# Shaping a minibinder against phosphoribosyl-AMP cyclohydrolase

The surface this binder covers on bacterial phosphoribosyl-AMP cyclohydrolase includes a turn rich in serine and arginine, a strand bearing a tryptophan, a histidine loop and a patch of aromatic and aliphatic side chains. The binder, 67 residues in three helices, meets it mainly through helix 2. All structures and effects on binding described here are computed, not measured.

Target sequence: MKKTSDQSQPAGPDAVSFAPRNSIEQVEEQAELAPKFDADGLITCVTTDAESGEVLMLGYMNTDALARTITTGEAHYWSRSREVLWHKGATSGLVQEVVEMRIDDDQDAVWLRVKVAGSGASCHVGYFSCFYRQVPVGADRINGEALVFVERHKTFDPADVYGDAPNPTRL

Starting binder: GKRRTRAEALAWVREQIQIKRREREEAEAEGDSEWAFIAGSDESDAEENLFMVQNGDEAALEFLQNQ

Predicted structure:
């Protein structure tokens, strides 16, 4: 069985080093960076807008994505289905610039506070957050499970690019 | 390397839109919702680049010219 989470890291003084996980006290109460990757080699990442605090998206990182996010200050995620790195915004310049990275108490989830370039849209349909619809809960369940849009206007509307042409994002 | 002209940068970003759209559509047809999200995000970013250049954003154009 081979579960090496750092085979893709370059050697050198700027390389990110992850500490071994030796004890609960060491992981939860000391200052060593000792991320816990799950059985698939992944750690959960929640990404929020640094200014507003809004949750923008949820993603996953393998060892390489986490290390690259740390060294570059730009969010990198891992595609589970395609097993490739995703440097969000790399080809467009619309990167998620990391203002602050936090890790939770047992170090199995990462929180990125980012500044989003461009319009600020984080979702491909143009909303600020990928969480642009509300599931009614408790007293708000008037019509069952019908979703409620919580953003009034798209931050960027892809239709504006095409003028009179069909909008391909709705096929 | 050689810096793209404005026309070349616009042609490149229009091509990126089409490539990412095809990737998203193919992922949707396969039921790969994760890749559809990723490709869709890249598609939308390229669409935003095109919109910014069309509206005179010089920094967006400069970025695309240096790709």

Each mutant of the binder is compared with its parent, the best design up to that point.

## The serine–arginine turn and its surroundings

Binder Glu30 forms a salt bridge with target Arg82, and binder Ile38 rests against target Ser79 and Trp86. True or false: E30K with I38S strengthens binding. False; predicted binding gets far weaker, and the binder cannot be placed reliably. Charge repulsion and lost hydrophobic contact could both contribute.

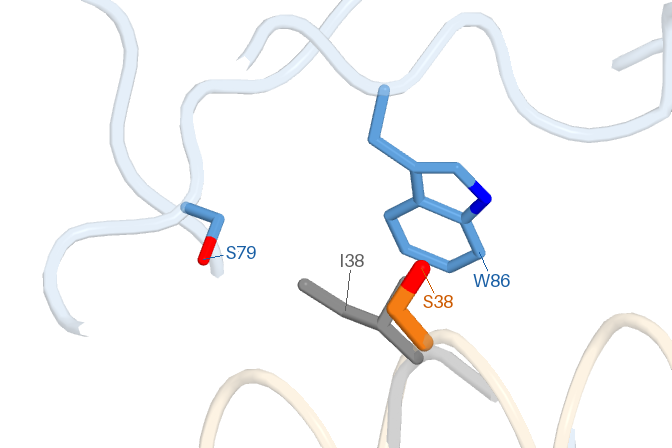
I38S laid onto the parent's pose near target Ser79 and Trp86, with the old side chain gray, the new one orange and target residues blue. In every panel, a dashed line is a polar contact in that particular model; the description keeps to bonds found in a majority of the models.

Binder Gln18 has no steady partner, while Glu34 hydrogen-bonds to target Ser79 and Ser81 and pairs with Arg80. Would Q18A with E34D be a step backward? No, a predicted step forward, and this mutant becomes the parent. Asp34 keeps those bonds and adds packing against Ser81. The shorter acid may fit the turn more snugly, though Ala18 could help by favoring helix 1.

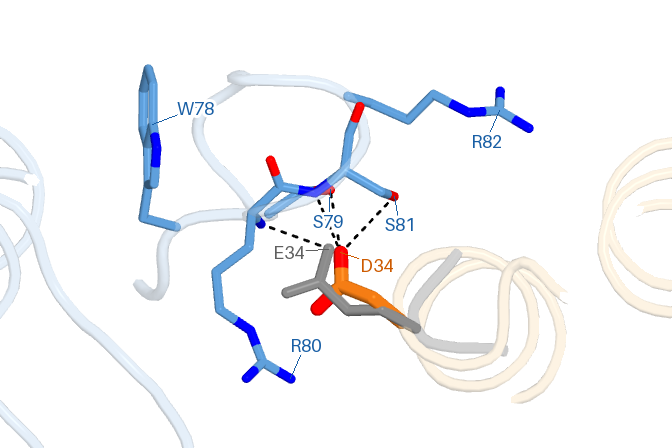
E34D beside target Ser79, Arg80 and Ser81.

Binder Gln16, on helix 1, makes no lasting target contact. Would Q16H likely compromise the binder's hold? Unlikely; the modelled hold stays about the same. His16 gains a hydrogen bond to target Thr91, apparently worth little.

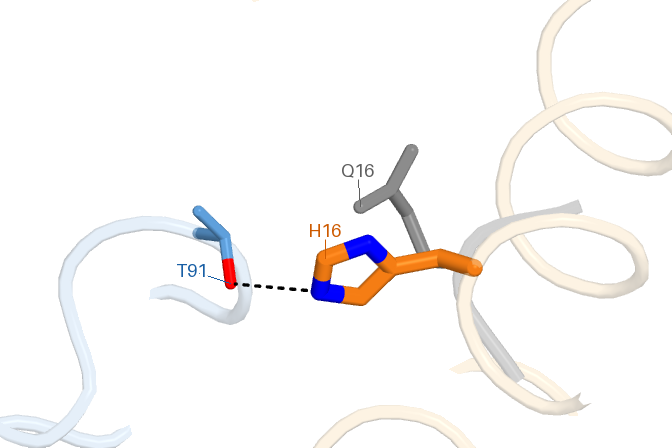
Q16H beside target Thr91.

Binder Asp34 grips the turn, Trp35 lies against target Ser79, Arg82 and Val84, and binder Asn49 bonds to the backbone of target Ser92. Does combining D34E, W35F and N49T improve binding? No, the prediction is roughly neutral. Glu34 and Thr49 preserve the hydrogen bonds, while Phe35 touches only Arg82. A new contact between binder Met52 and target Gly118 may offset some lost packing.

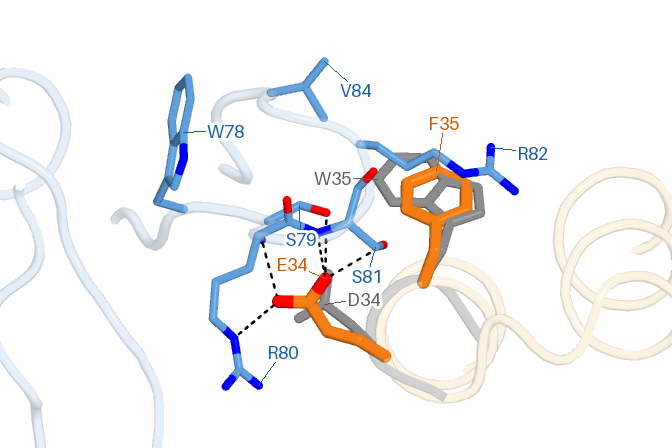
D34E and W35F with target Ser79, Arg80, Arg82 and Val84.

## Along helix 2 and the loop before it

Binder Arg24 grazes target His124, and binder Asn49 bonds to target Ser92. True or false: R24K with N49Q strengthens binding. False; computed binding gets weaker. Lys24 finds no steady partner, and Gln49 keeps the backbone bond. Binder Asp45 loses Ser92, but it also does so in the preceding neutral mutant, so the cause is unclear.

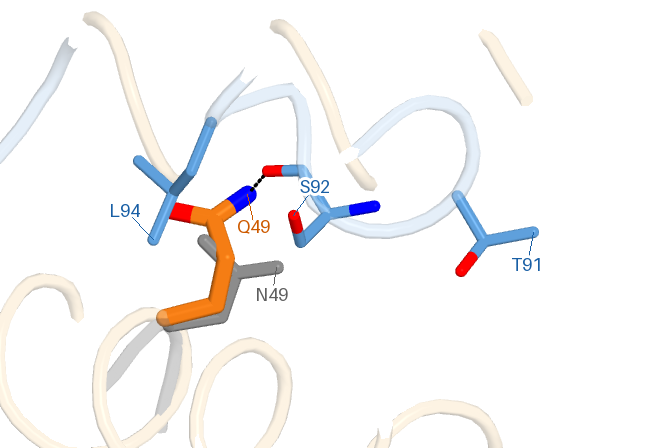
N49Q near target Thr91, Ser92 and Leu94.

Binder Gly40 skims target His124, binder Glu48 contacts target Leu94, Ser119 and Phe156, and binder Phe51 covers target Phe156, Asp160 and Val161. Would G40N, E48Y and F51Q together be a step backward? Yes, predicted binding worsens. Asn40 adds bonds to target Cys123 and His124, but Tyr48 drops the bond to the Ser119 side chain and Gln51 hardly reaches the surface. These and neighboring losses probably outweigh the gain.

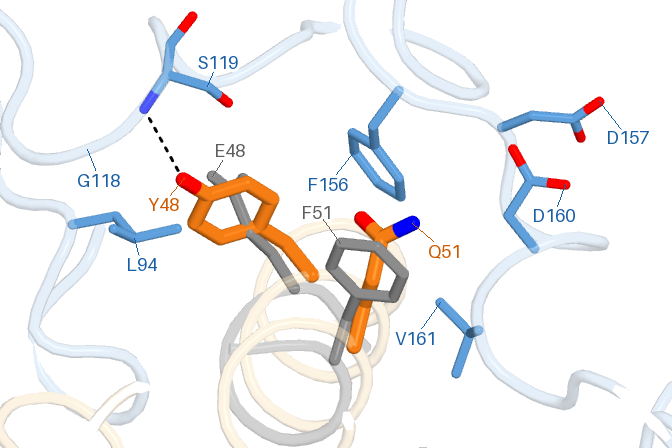
E48Y and F51Q with target Leu94, Ser119, Phe156 and Val161.

Binder Asp34 bonds to target Ser79, Arg80 and Ser81. Would D34A likely compromise the hold? Yes, the hold is expected to weaken. Alanine keeps none of these contacts, and binder Ser41 loses its bond to target Lys88. The turn seems to need a carboxylate, which can accept several hydrogen bonds while countering the arginine's charge.

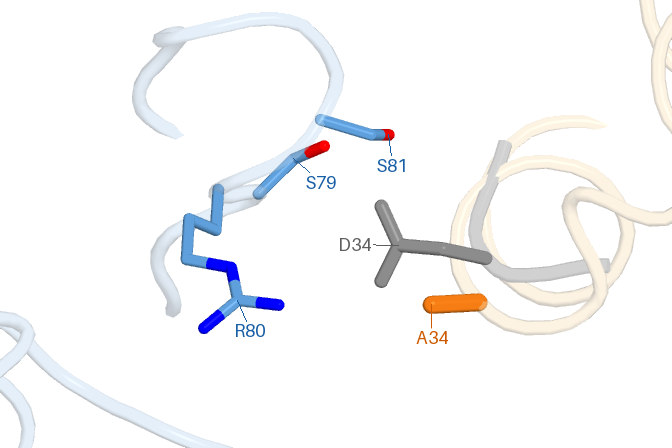
D34A facing target Ser79, Arg80 and Ser81.

Binder Glu47 touches target Phe156 and hydrogen-bonds to Tyr162, and binder Phe51 covers the same patch. Does E47Q with F51W improve binding? No, it is computed to be roughly neutral. Gln47 gives up Tyr162, while Trp51 keeps the phenylalanine's partners and finds no new ones. Either both mutations matter little or their effects cancel.

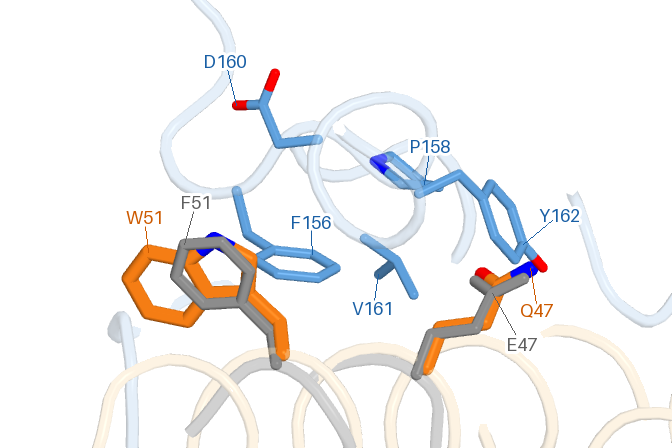
E47Q and F51W against target Phe156, Asp160, Val161 and Tyr162.

Binder Leu50 leans on target Val161. True or false: L50E strengthens binding. False; predicted binding is essentially unchanged. Glu50 bonds to target Tyr162, but binder Arg21 and Glu47 stop doing so, which suggests an exchange of partners with no net gain.

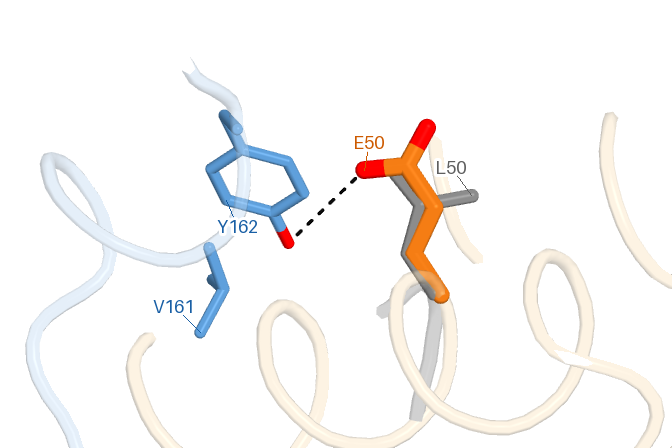
L50E near target Val161 and Tyr162.

Binder Asp42 hydrogen-bonds to target Trp86, while binder Asp45 pairs with target Lys88 and contacts Ser92 and Leu94. Would D42E with D45I be a step backward? Yes, modelled binding worsens greatly, and no dependable arrangement of the complex emerges. Isoleucine cannot form the salt bridge, and glutamate may be too long for the tryptophan bond; either could be responsible.

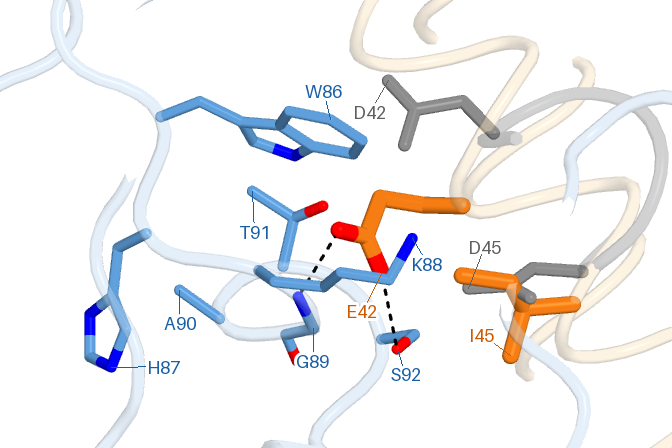
D42E and D45I with target Trp86, Lys88 and Ser92.

In the binder's loop, Asp32 bonds to target Ser81 and Arg82. Binder Asp34 holds the same turn, and Phe51 covers the aromatic patch. Would D32W, D34S and F51Y together likely compromise the hold? Yes, the predicted loss is severe, and the binder's position becomes uncertain. Removing two acids beside the target's arginines is a plausible cause.

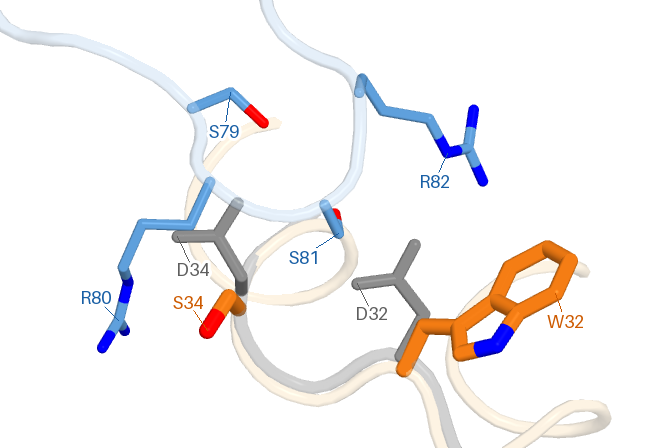
D34S and D32W laid onto the parent's pose near target Ser79, Arg80, Ser81 and Arg82.

Does D32Y alone, replacing the binder acid that bonds to target Ser81 and Arg82, improve binding? No, it makes computed binding far worse. Tyr32 merely rests on Ser81, binder Glu30 loses its own salt bridge to Arg82, and binder Asp34 packs less closely. Asp32 seems to organize the whole acidic cluster.

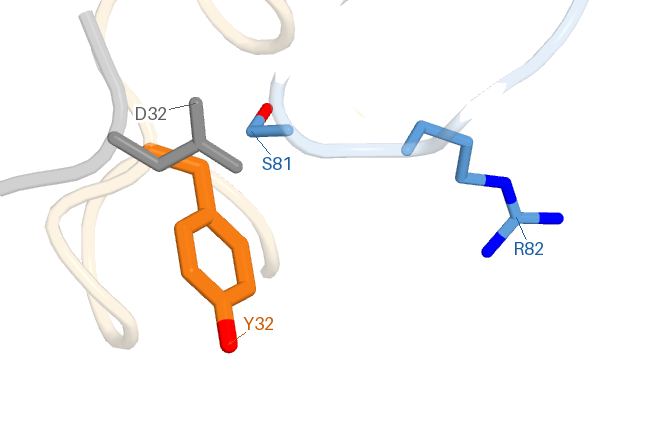
D32Y beside target Ser81 and Arg82.

## The histidine loop and the aromatic patch

Binder Ser44, midway along helix 2, touches only target His124. True or false: S44L strengthens binding. True, predicted binding improves, and this mutant becomes the parent. Leu44 keeps His124 and reaches target Phe156 and Pro158, while binder Met52 meets target Leu94. Leucine probably fills a hydrophobic space that serine leaves open.

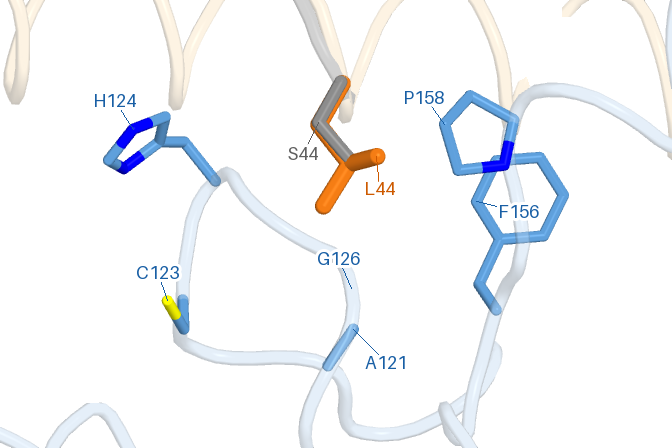
S44L among target His124, Phe156 and Pro158.

Binder Phe51 sits against target Phe156, Asp160 and Val161. Would F51S be a step backward? No, the prediction is more like standing still. Ser51 retains only Phe156. As tryptophan also appears in a neutral mutant, size here seems to matter little, and the earlier losses involving this position may stem from the accompanying mutations.

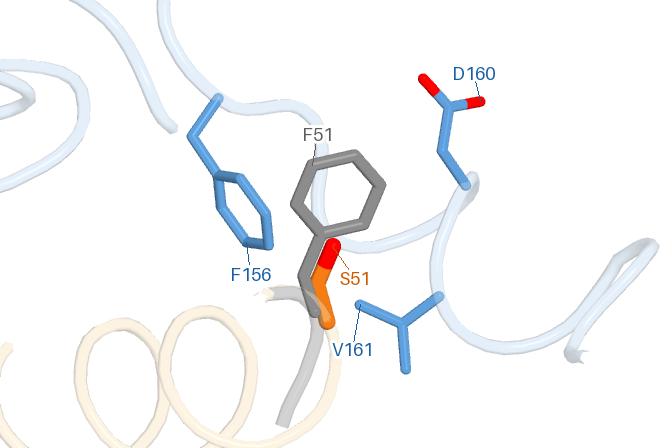
F51S beside target Phe156, Asp160 and Val161.

## The polar contacts and helix 1

Binder Glu25 has no regular partner, Asp34 holds the target's turn, and Asn49 bonds to target Ser92. Would E25I, D34E and N49T together likely compromise the hold? Unlikely; the computed hold is about the same. Ile25 makes no steady contact, and Glu34 and Thr49 keep the polar bonds. Either acid appears workable at position 34, a reason for caution in crediting the earlier gain to E34D.

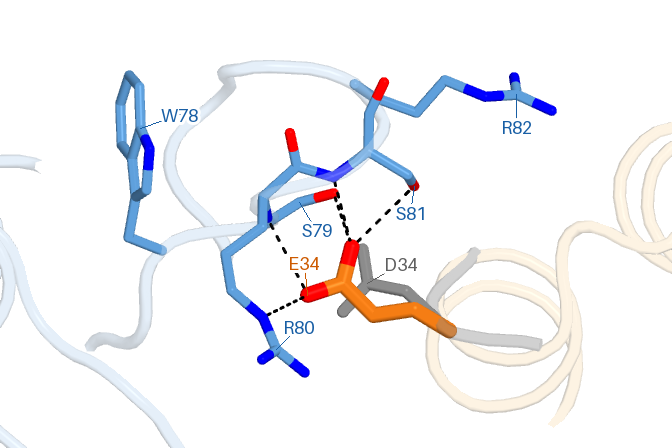
D34E facing target Ser79, Arg80 and Ser81.

Binder Ile17 brushes target Tyr162, binder Arg21 bonds to target Tyr162 and Asn167, and binder Asn49 bonds to target Ser92. Does combining I17L, R21L and N49H improve binding? No, predicted binding is worse. Leu17 remains marginal and His49 keeps the backbone bond, but Leu21 loses contact and binder Asp45 releases target Lys88 and Ser92. The lost polar bonds may explain the decline.

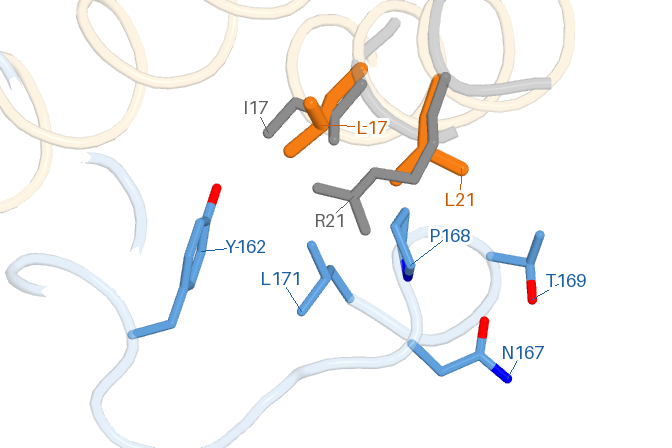
R21L and I17L near target Tyr162, Asn167 and Leu171.

Binder Asn49 both touches target Ser92 and bonds to its backbone. True or false: N49A strengthens binding. False; modelled binding is essentially unchanged. Ala49 still touches Ser92 without the hydrogen bond, so that bond looks dispensable.

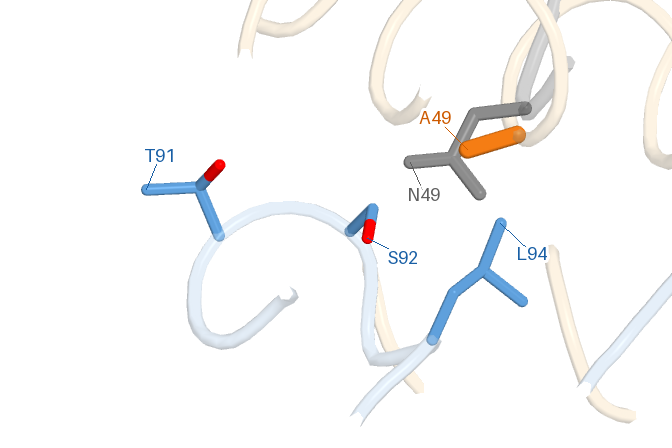
N49A near target Thr91, Ser92 and Leu94.

Binder Lys20 and Ala36 lack steady target contacts, while Asn49 meets target Ser92. Would K20F, A36V and N49T together be a step backward? No, a predicted step forward, and all three are kept. Phe20 and binder Gln16 settle against target Thr91, Val36 grazes target His124, and Thr49 keeps the backbone bond. Since N49T also occurs in neutral mutants, covering Thr91 is a tempting explanation, but no mutant isolates it.

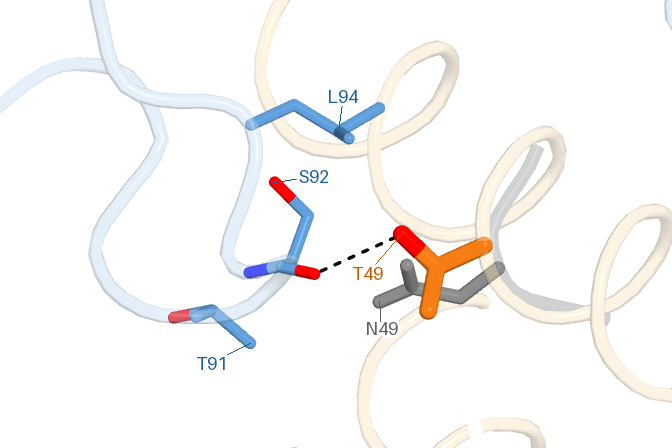
N49T beside target Thr91, Ser92 and Leu94.

## The whole interface

This last mutant is the best design. It carries Q18A, K20F, E34D, A36V, S44L and N49T, and is predicted to bind far better than the start, with a confidently modelled interface.

Final binder: GKRRTRAEALAWVREQIAIFRREREEAEAEGDSDWVFIAGSDELDAEETLFMVQNGDEAALEFLQNQ

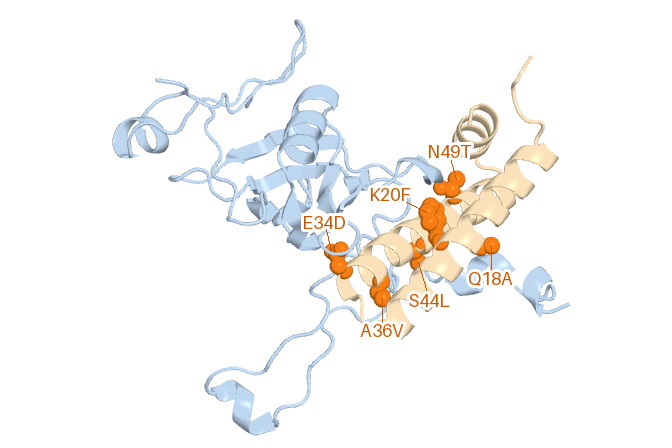
The final complex, with the target pale blue, the binder pale orange and side chains that differ from the start as orange spheres.

The predictions favor acids facing the target's Ser79–Arg82 stretch: aspartate at binder position 32 and aspartate or glutamate at 34. They also favor leucine at 44, spanning target His124, Phe156 and Pro158. Single mutations show that each of these positions matters.

Evidence from combined mutations is less direct. It supports keeping binder Glu30 near target Arg82, binder Ile38 and Asp42 against target Trp86, and binder Asp45 paired with target Lys88. It likewise supports binder Arg21 and Glu48 as hydrogen-bond partners for target Tyr162 and Ser119, and binder Phe20 over target Thr91.

Binder positions 49, 50 and 51 are more forgiving, although the larger glutamine and histidine at 49 appear only in mutants predicted to be weaker. Above all, the predictions argue against replacing the acids at the turn with uncharged or positive side chains, and against trading established contacts for a new hydrogen bond.